Side-chain recognition between a minibinder and MinC

The target is the probable septum site-determining protein MinC from Lactobacillaceae.

Target sequence: MSDVTLKGSKDGFSVIINDDCNFEDAMSQLKNLIVEQTIGTSEDDKVQFNVKTGNRLFNDEQVDRVKKIFAKYPQIQLNEISSNVMLKSESEKLVAETKVSVETGIVRSGQKREYQGDLIFLGTLHEGAQISTNGSIYVVGQVNGIVQAGFPDNTNAAIIGNLNGAAQYRIADVVEIVTDDNEKKFTNYKFAHIDDLHTISVEDLSNFKEVNNESRKRTE

Starting binder sequence: LKIRRGGNYRMDVNIIVIRRGDKRKIILRVRRISENGEIEEEEEVVFDDDEDDDEDNERRRQRRLRLLKEVIVLALGIPEGSLKVIIIDE

All structures and outcomes described here are computed predictions, and none has been measured experimentally.

1. The first step makes three binder mutations: K2→E, F47→Y and R63→E. K2 lies against target K99, F47 rests on target T104 and L122, and the backbone of R63 hydrogen-bonds to target Y189. Against the starting design, the advantage in predicted binding goes to the variant, which becomes the running best. E2 forms a salt bridge with target K99, while Y47 and E63 keep their predecessors' contacts. Pairing opposite charges may help, but no single mutation can be credited.

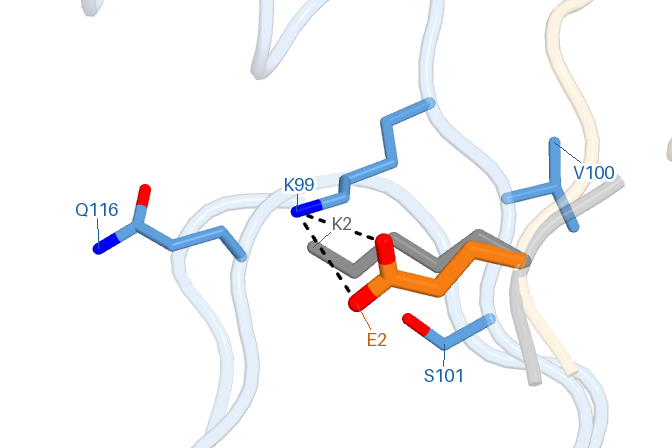
K2→E beside target K99, V100 and S101, with the old side chain gray, the new one orange and target residues blue. These views use one predicted model apiece and draw its polar contacts as dashes; the description keeps to bonds found in a majority of the models.

2. This step combines L28→N, L67→K and V71→I. Binder L28 grazes target V102. On the binder's helix, L67 contacts target V140, G161, N162 and Y189, and V71 contacts target I120, Y138 and V140. The predicted consequence is greatly weakened binding. No reliable complex emerges, so new contacts cannot be assigned. A charge at the largely nonpolar site of L67 is one plausible cause.

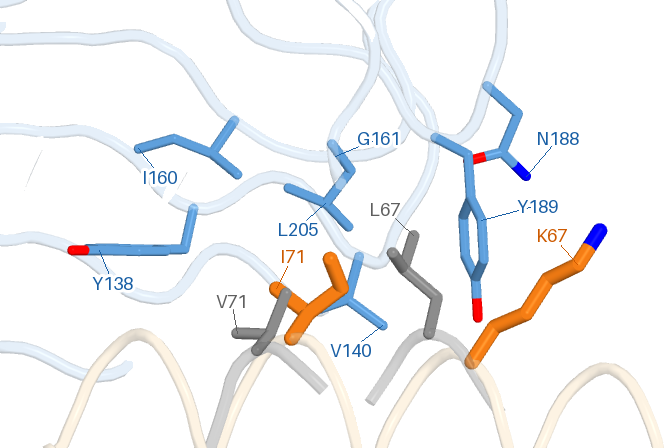
L67→K and V71→I with target Y138, V140, G161 and Y189.

3. L68→R, L74→A and L76→R replace three helix leucines. L68 touches target V140, L74 meets target L205, F208 and K209, and L76 rests on target V100. Once these mutations are made, the modelled interaction is severely undermined. The binder cannot be placed with confidence, probably because two new charges and a truncation remove much of its hydrophobic contact surface.

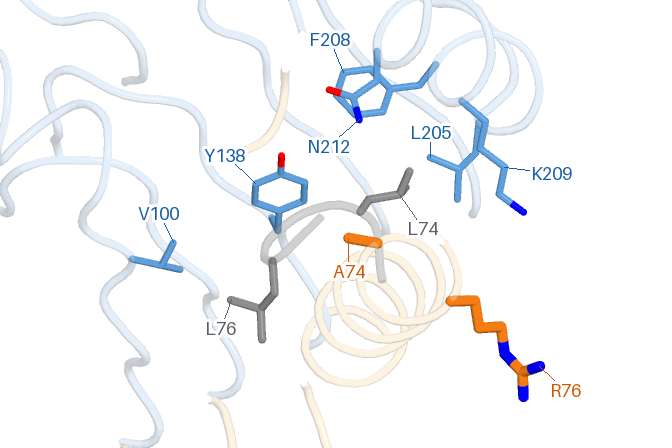
L76→R and L74→A, overlaid on the earlier pose, near target V100, L205, F208 and K209.

4. The mutations are L28→I, E63→Q and A75→R. L28 skims target V102, the E63 backbone bonds to target Y189, and A75 sits against target I120 and Y138. The set counts as a loss for predicted binding. R75 reaches target T98, V100 and Y138 and forms a salt bridge with target D118, but the binder shifts. Its L1 loses a backbone hydrogen bond to target V102, and its E2 loses the bridge to target K99. Arginine may need more room than the alanine site offers.

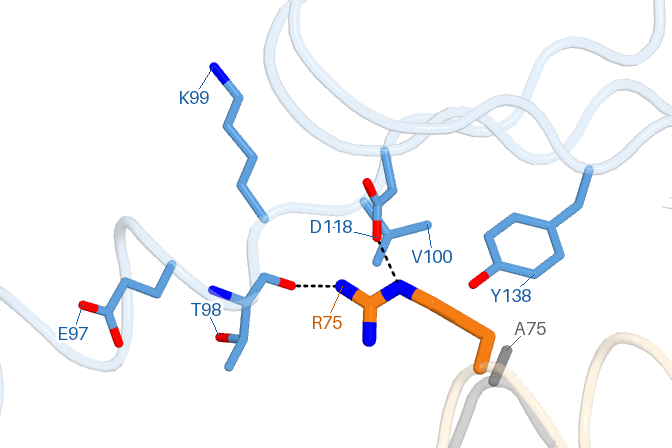
A75→R near target T98, V100, D118 and Y138, with the old binder overlaid on the new pose.

5. Y47→F and E63→R restore two starting residues, alongside L67→F. Y47 covers target T104 and L122, the E63 backbone bonds to target Y189, and L67 fits among target V140, G161, N162 and Y189. The model suggests that the combination strongly hinders recognition. F67 keeps those neighbours and adds target N188, but the backbone bonds from binder positions 63 and 67 to target Y189 disappear, and binder V71 leaves target I120. The larger ring may prevent the helix from seating closely.

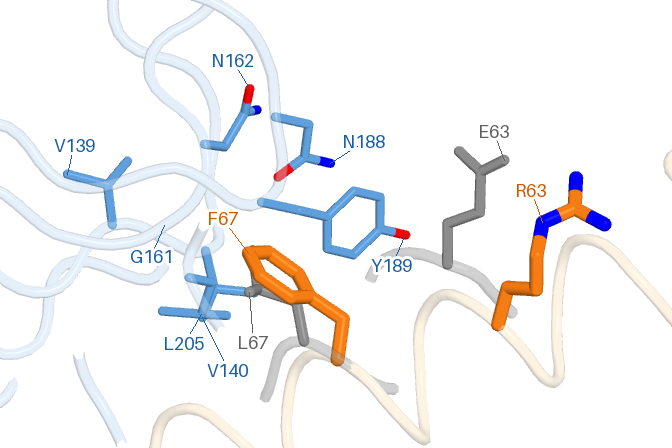
L67→F and E63→R with target V140, N162, N188 and Y189.

6. Next come R4→N, L68→P and L74→F. R4 brushes target T98, L68 contacts target V140, and L74 lies against target L205, F208 and K209. On this prediction, binding would be much weaker. There is no dependable bound arrangement to inspect. Proline lacks the amide hydrogen needed within a helix and may distort it, while phenylalanine may fit the leucine site poorly.

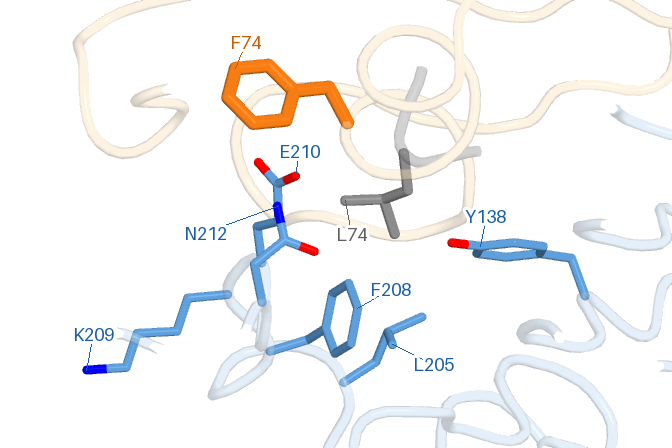
L74→F among target Y138, L205, F208 and K209.

7. V46→E, N57→A and G77→R alter three binder residues that have no consistent contact with MinC. Compared with the running best, the variant has the advantage in predicted binding, and all three mutations are carried forward. E46 grazes target T104, A57 makes no steady contact, and R77 lies against target R216 despite their like charges. These contacts do not readily explain the gain. Alanine's preference for helices, or a loop stiffened by losing glycine, could contribute.

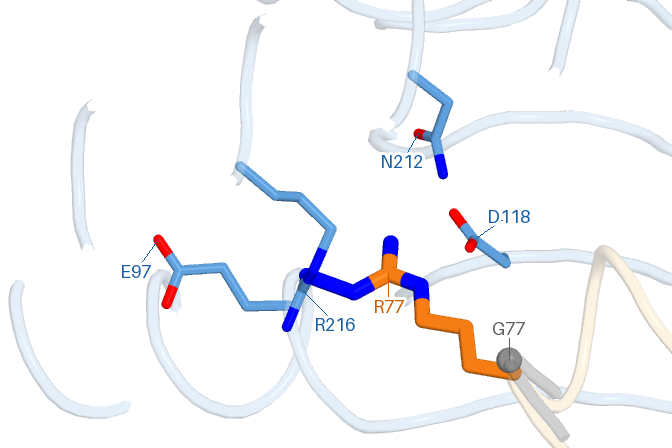
G77→R with target E97, D118, N212 and R216.

8. This step makes Y47→F, E51→D and E90→Q. Y47 rests on target T104 and L122, while the two loop glutamates have no steady target partner. The predicted consequence is essentially preserved binding, and the running best is retained. F47 touches the same two residues, and the loop positions gain no contacts. The tyrosine hydroxyl therefore appears dispensable.

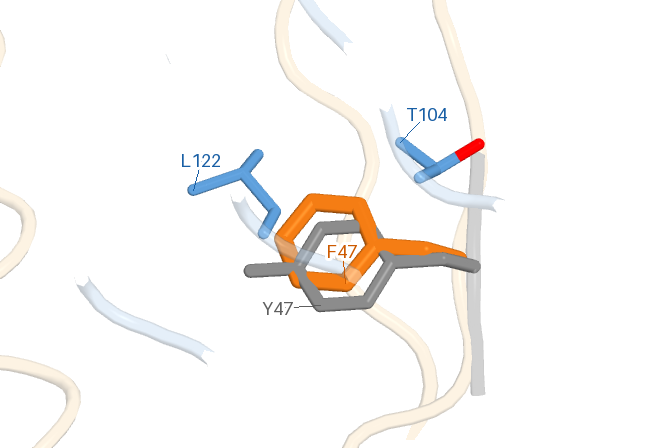
Y47→F beside target T104 and L122.

9. L67→E is joined by L76→F and R77→K. L67 occupies the site formed by target V140, G161, N162 and Y189, L76 touches target V100, and R77 meets target R216. With these changes, the modelled interaction is undermined. E67 hydrogen-bonds to target N188 but leaves target G161 and N162. F76 adds target I120, and K77 stays against target R216. The new hydrogen bond may not repay the cost of drawing a carboxylate out of water.

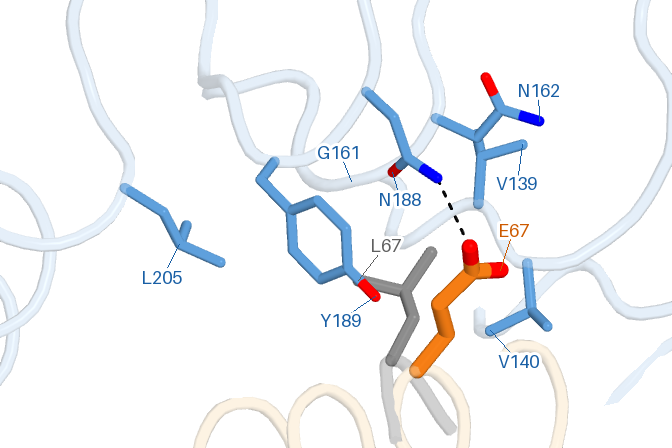
L67→E with target V140, G161, N162, N188 and Y189.

10. The mutations are L1→Y, E46→L and I72→Q. L1 touches target V102 and pairs with its backbone, whereas E46 and I72 only brush target T104 and I120, respectively. This set counts as a heavy loss for predicted binding. No trustworthy pose remains to explain it. Glutamine might disturb the hydrophobic packing of the helix, or tyrosine might crowd the end of the strand.

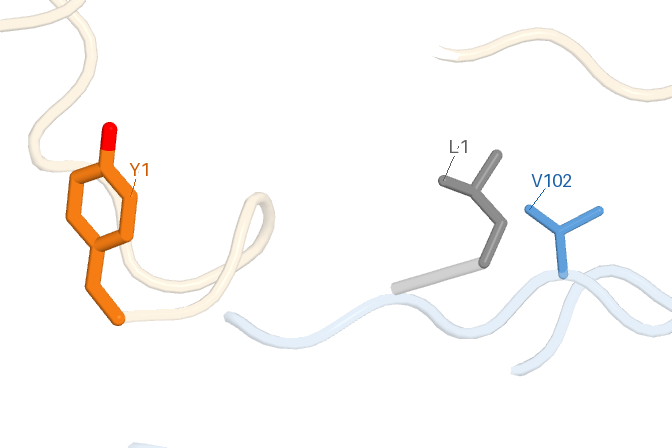
L1→Y beside target V102, with the variant overlaid on the earlier pose.

11. L1→V, R4→I and E46→D follow. L1 has both packing and backbone contacts with target V102, while R4 and E46 lightly touch target T98 and T104, respectively. The model suggests that recognition is little affected, and the running best stands. V1 loses the packing but keeps the backbone hydrogen bond, I4 lies against target K99, and D46 remains marginal. Backbone pairing may matter more at binder position 1 than leucine's extra reach.

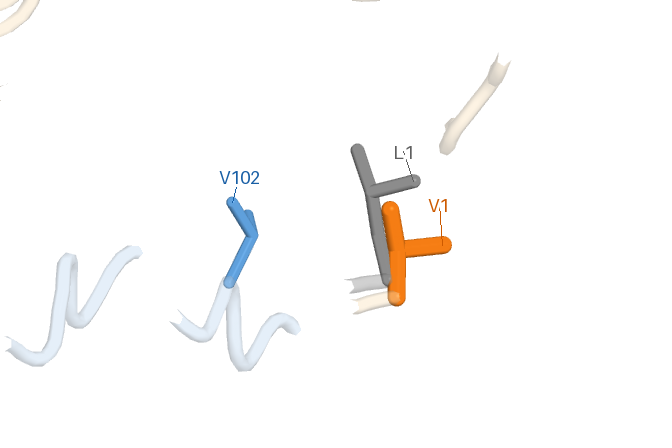
L1→V beside target V102.

12. This step combines R5→E, R64→T and L74→V. R5 hydrogen-bonds to the backbones of target E97 and T98, touches target V100 and forms a salt bridge with target D118. R64 skims target V140, and L74 contacts target F208 and K209. On this prediction, binding would be weaker. E5 loses both hydrogen bonds and brings a negative charge close to target D118, while V74 exchanges target K209 for Y138. Repulsion is a likely contributor, though the shorter helix side chain may share responsibility.

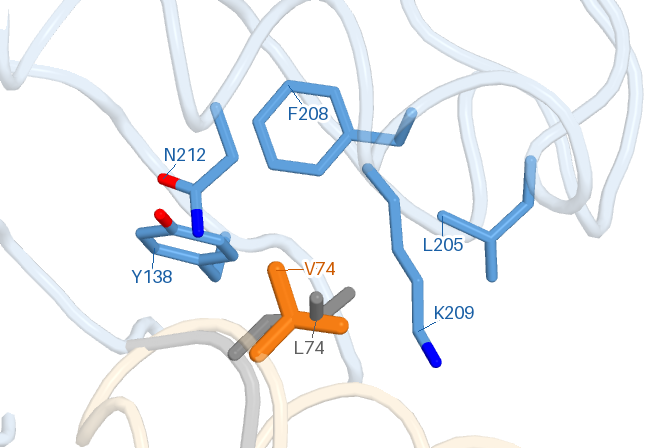
L74→V among target Y138, L205, F208 and K209.

13. L1→M, E2→K and E70→R are made together. L1 pairs with target V102, E2 bridges to target K99, and E70 grazes target Y189 and L205. Against the running best, predicted binding is roughly a tie, and the mutations are not kept. M1 preserves leucine's contacts, R70 rests on target L205, and K2 faces the like charge of target K99. The salt bridge at binder position 2 thus seems unnecessary, unless the other mutations compensate for it.

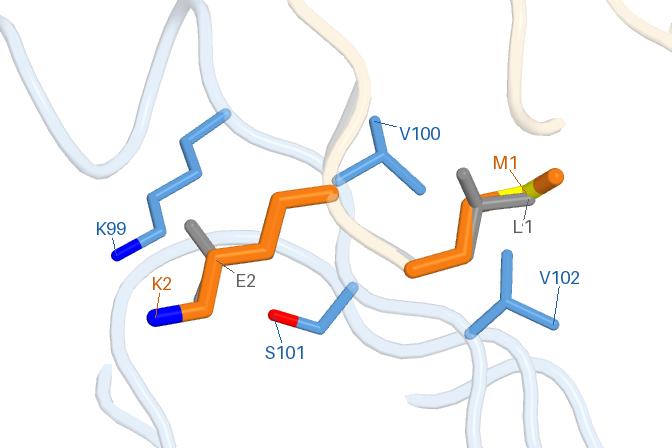
L1→M and E2→K along target K99, V100, S101 and V102.

14. The mutations are R5→K, Y47→F and R64→H. R5 engages target E97, T98, V100 and D118, Y47 covers target T104 and L122, and R64 just reaches target V140. The predicted consequence is weakened binding. K5 retains the salt bridge but loses the hydrogen bond to the target E97 backbone. H64 settles against target V140, and binder R77 leaves target R216. Since Y47→F is tolerated in step 8, the likelier causes are H64 or the loss of arginine's branched hydrogen-bonding group at position 5.

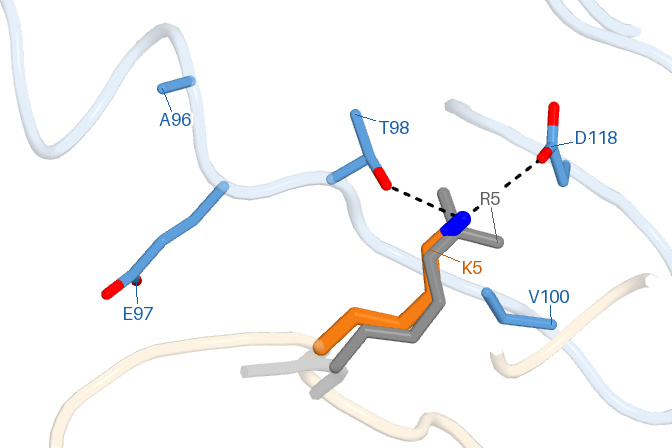
R5→K with target E97, T98, V100 and D118.

15. Next are Y47→L, R66→K and L67→R. Y47 spans target T104 and L122, R66 touches and hydrogen-bonds to target Y189, and L67 contacts target V140, G161, N162 and Y189. Once the three are replaced, the modelled interaction is severely undermined. L47 keeps only target L122, K66 has no steady partner, and R67 keeps only target Y189. Every replacement of binder L67 so far accompanies a loss, suggesting that its site selects for both leucine's shape and its nonpolar character.

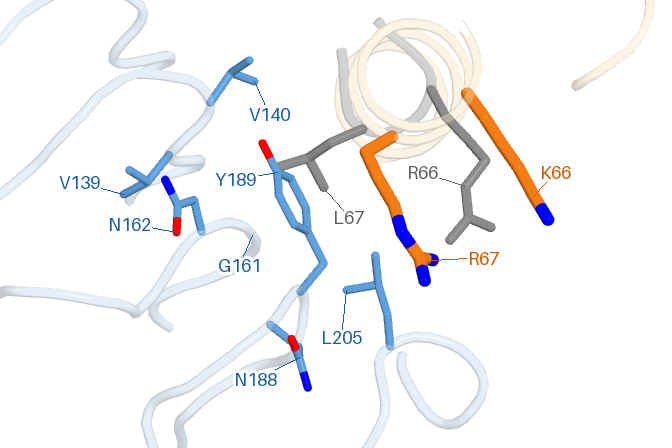
L67→R and R66→K near target V140, G161, N162 and Y189.

16. This step makes R4→W, R66→L and E70→S. R4 brushes target T98, R66 hydrogen-bonds to target Y189, and E70 skims target Y189 and L205. The set counts as about neutral for predicted binding, leaving the running best unchanged. W4 spreads across target V95, T98 and K99, L66 touches target Y189 without the hydrogen bond, and S70 grazes target L205. These positions appear permissive, although gains and losses could be cancelling.

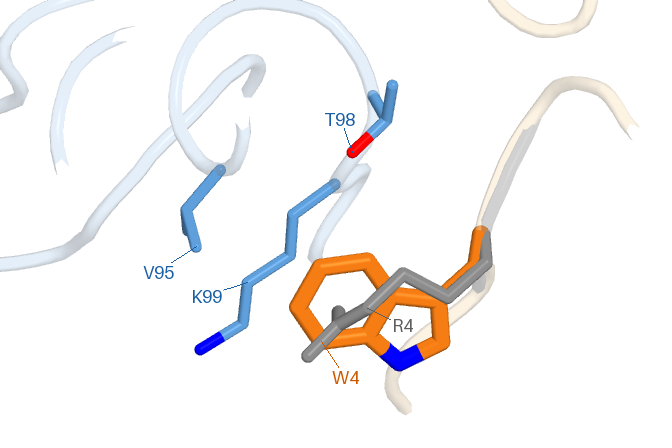
R4→W beside target V95, T98 and K99.

17. R4→Y and R64→Y accompany A75→Q. The arginines lightly touch target T98 and V140, respectively, and A75 sits against target I120 and Y138. The model suggests that the combination greatly hinders recognition. Yet Y4 contacts target K99, Y64 hydrogen-bonds to the target L122 backbone, and Q75 hydrogen-bonds to target D118 and Y138. Binder L67 loses its backbone bond to target Y189, but the contacts alone scarcely explain so large a decline. As in step 4, a long polar residue at position 75 may seat the helix poorly.

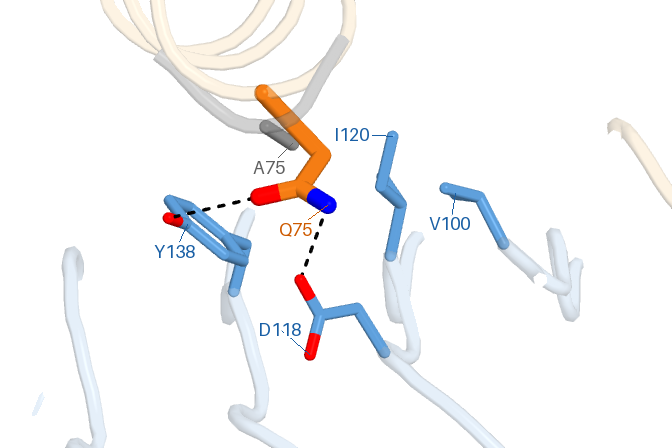
A75→Q among target V100, D118, I120 and Y138.

18. The mutations are R64→Y, R66→Y and V71→D. R64 grazes target V140, R66 bonds to target Y189, and V71 nestles against target I120, Y138 and V140. On this prediction, binding would be far weaker. The binder adopts a different pose, in which Y64 and D71 have no steady target contact and Y66 only brushes target V100. A carboxylate is probably too costly to bury against the hydrophobic patch that valine covers.

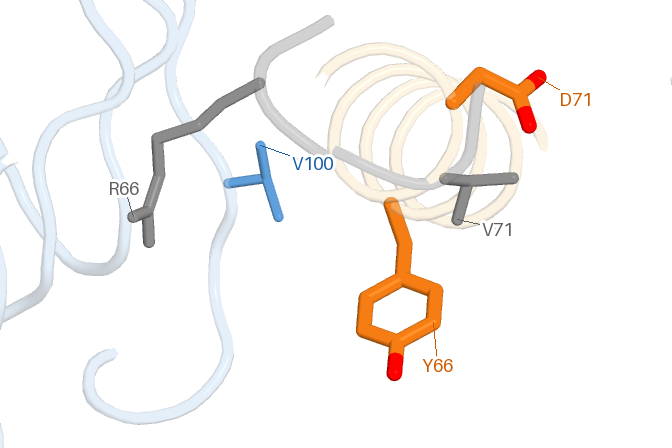
V71→D and R66→Y with target V100, the old binder overlaid on the new pose.

The best design overall is that of step 7, which is predicted to bind better than the starting design and has a confidently modelled interface. It carries K2→E, F47→Y and R63→E from step 1, together with V46→E, N57→A and G77→R.

Final binder sequence: LEIRRGGNYRMDVNIIVIRRGDKRKIILRVRRISENGEIEEEEEVEYDDDEDDDEDAERRRQERLRLLKEVIVLALRIPEGSLKVIIIDE

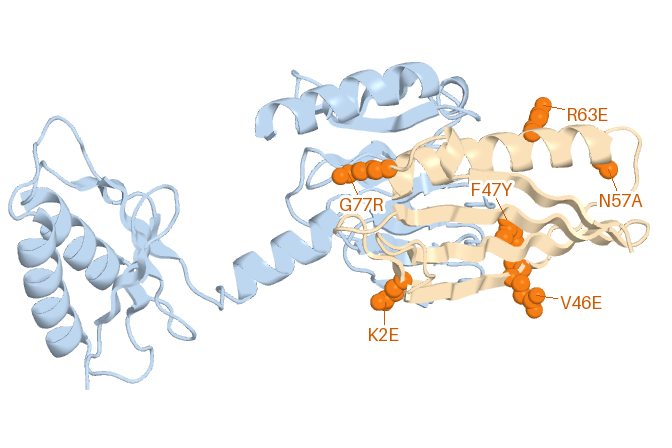
The final complex, with MinC pale blue, the binder pale orange and side chains that differ from the start as orange spheres.

The predictions favor a binder that meets MinC with a paired strand and a hydrophobic helix face. Binder positions 1 and 3 make backbone hydrogen bonds to target V102 and V100. Just beyond the strand, arginine is favored at position 5, where it reaches both target D118 and the target E97 backbone. An aromatic ring at binder position 47, tyrosine or phenylalanine, covers target T104 and L122.

On the helix, the favored residues are nonpolar and closely matched in size to their sites: L67 against target V140, G161, N162 and Y189, V71 against target I120, Y138 and V140, L74 against target F208 and K209, and the small A75 against target I120 and Y138. Binder L68 and L76 extend this surface. Because the mutations come in groups, each individual preference is an inference.

Binder positions 2, 4, 66 and 70 accept some quite different side chains with little change in predicted binding. The predictions disfavor charge or proline on the helix face, an aromatic ring at 67, a long polar residue at 75 and an acid at 5. Extra hydrogen bonds or salt bridges at 67 or 75 do not appear to make up for a disturbed hydrophobic fit.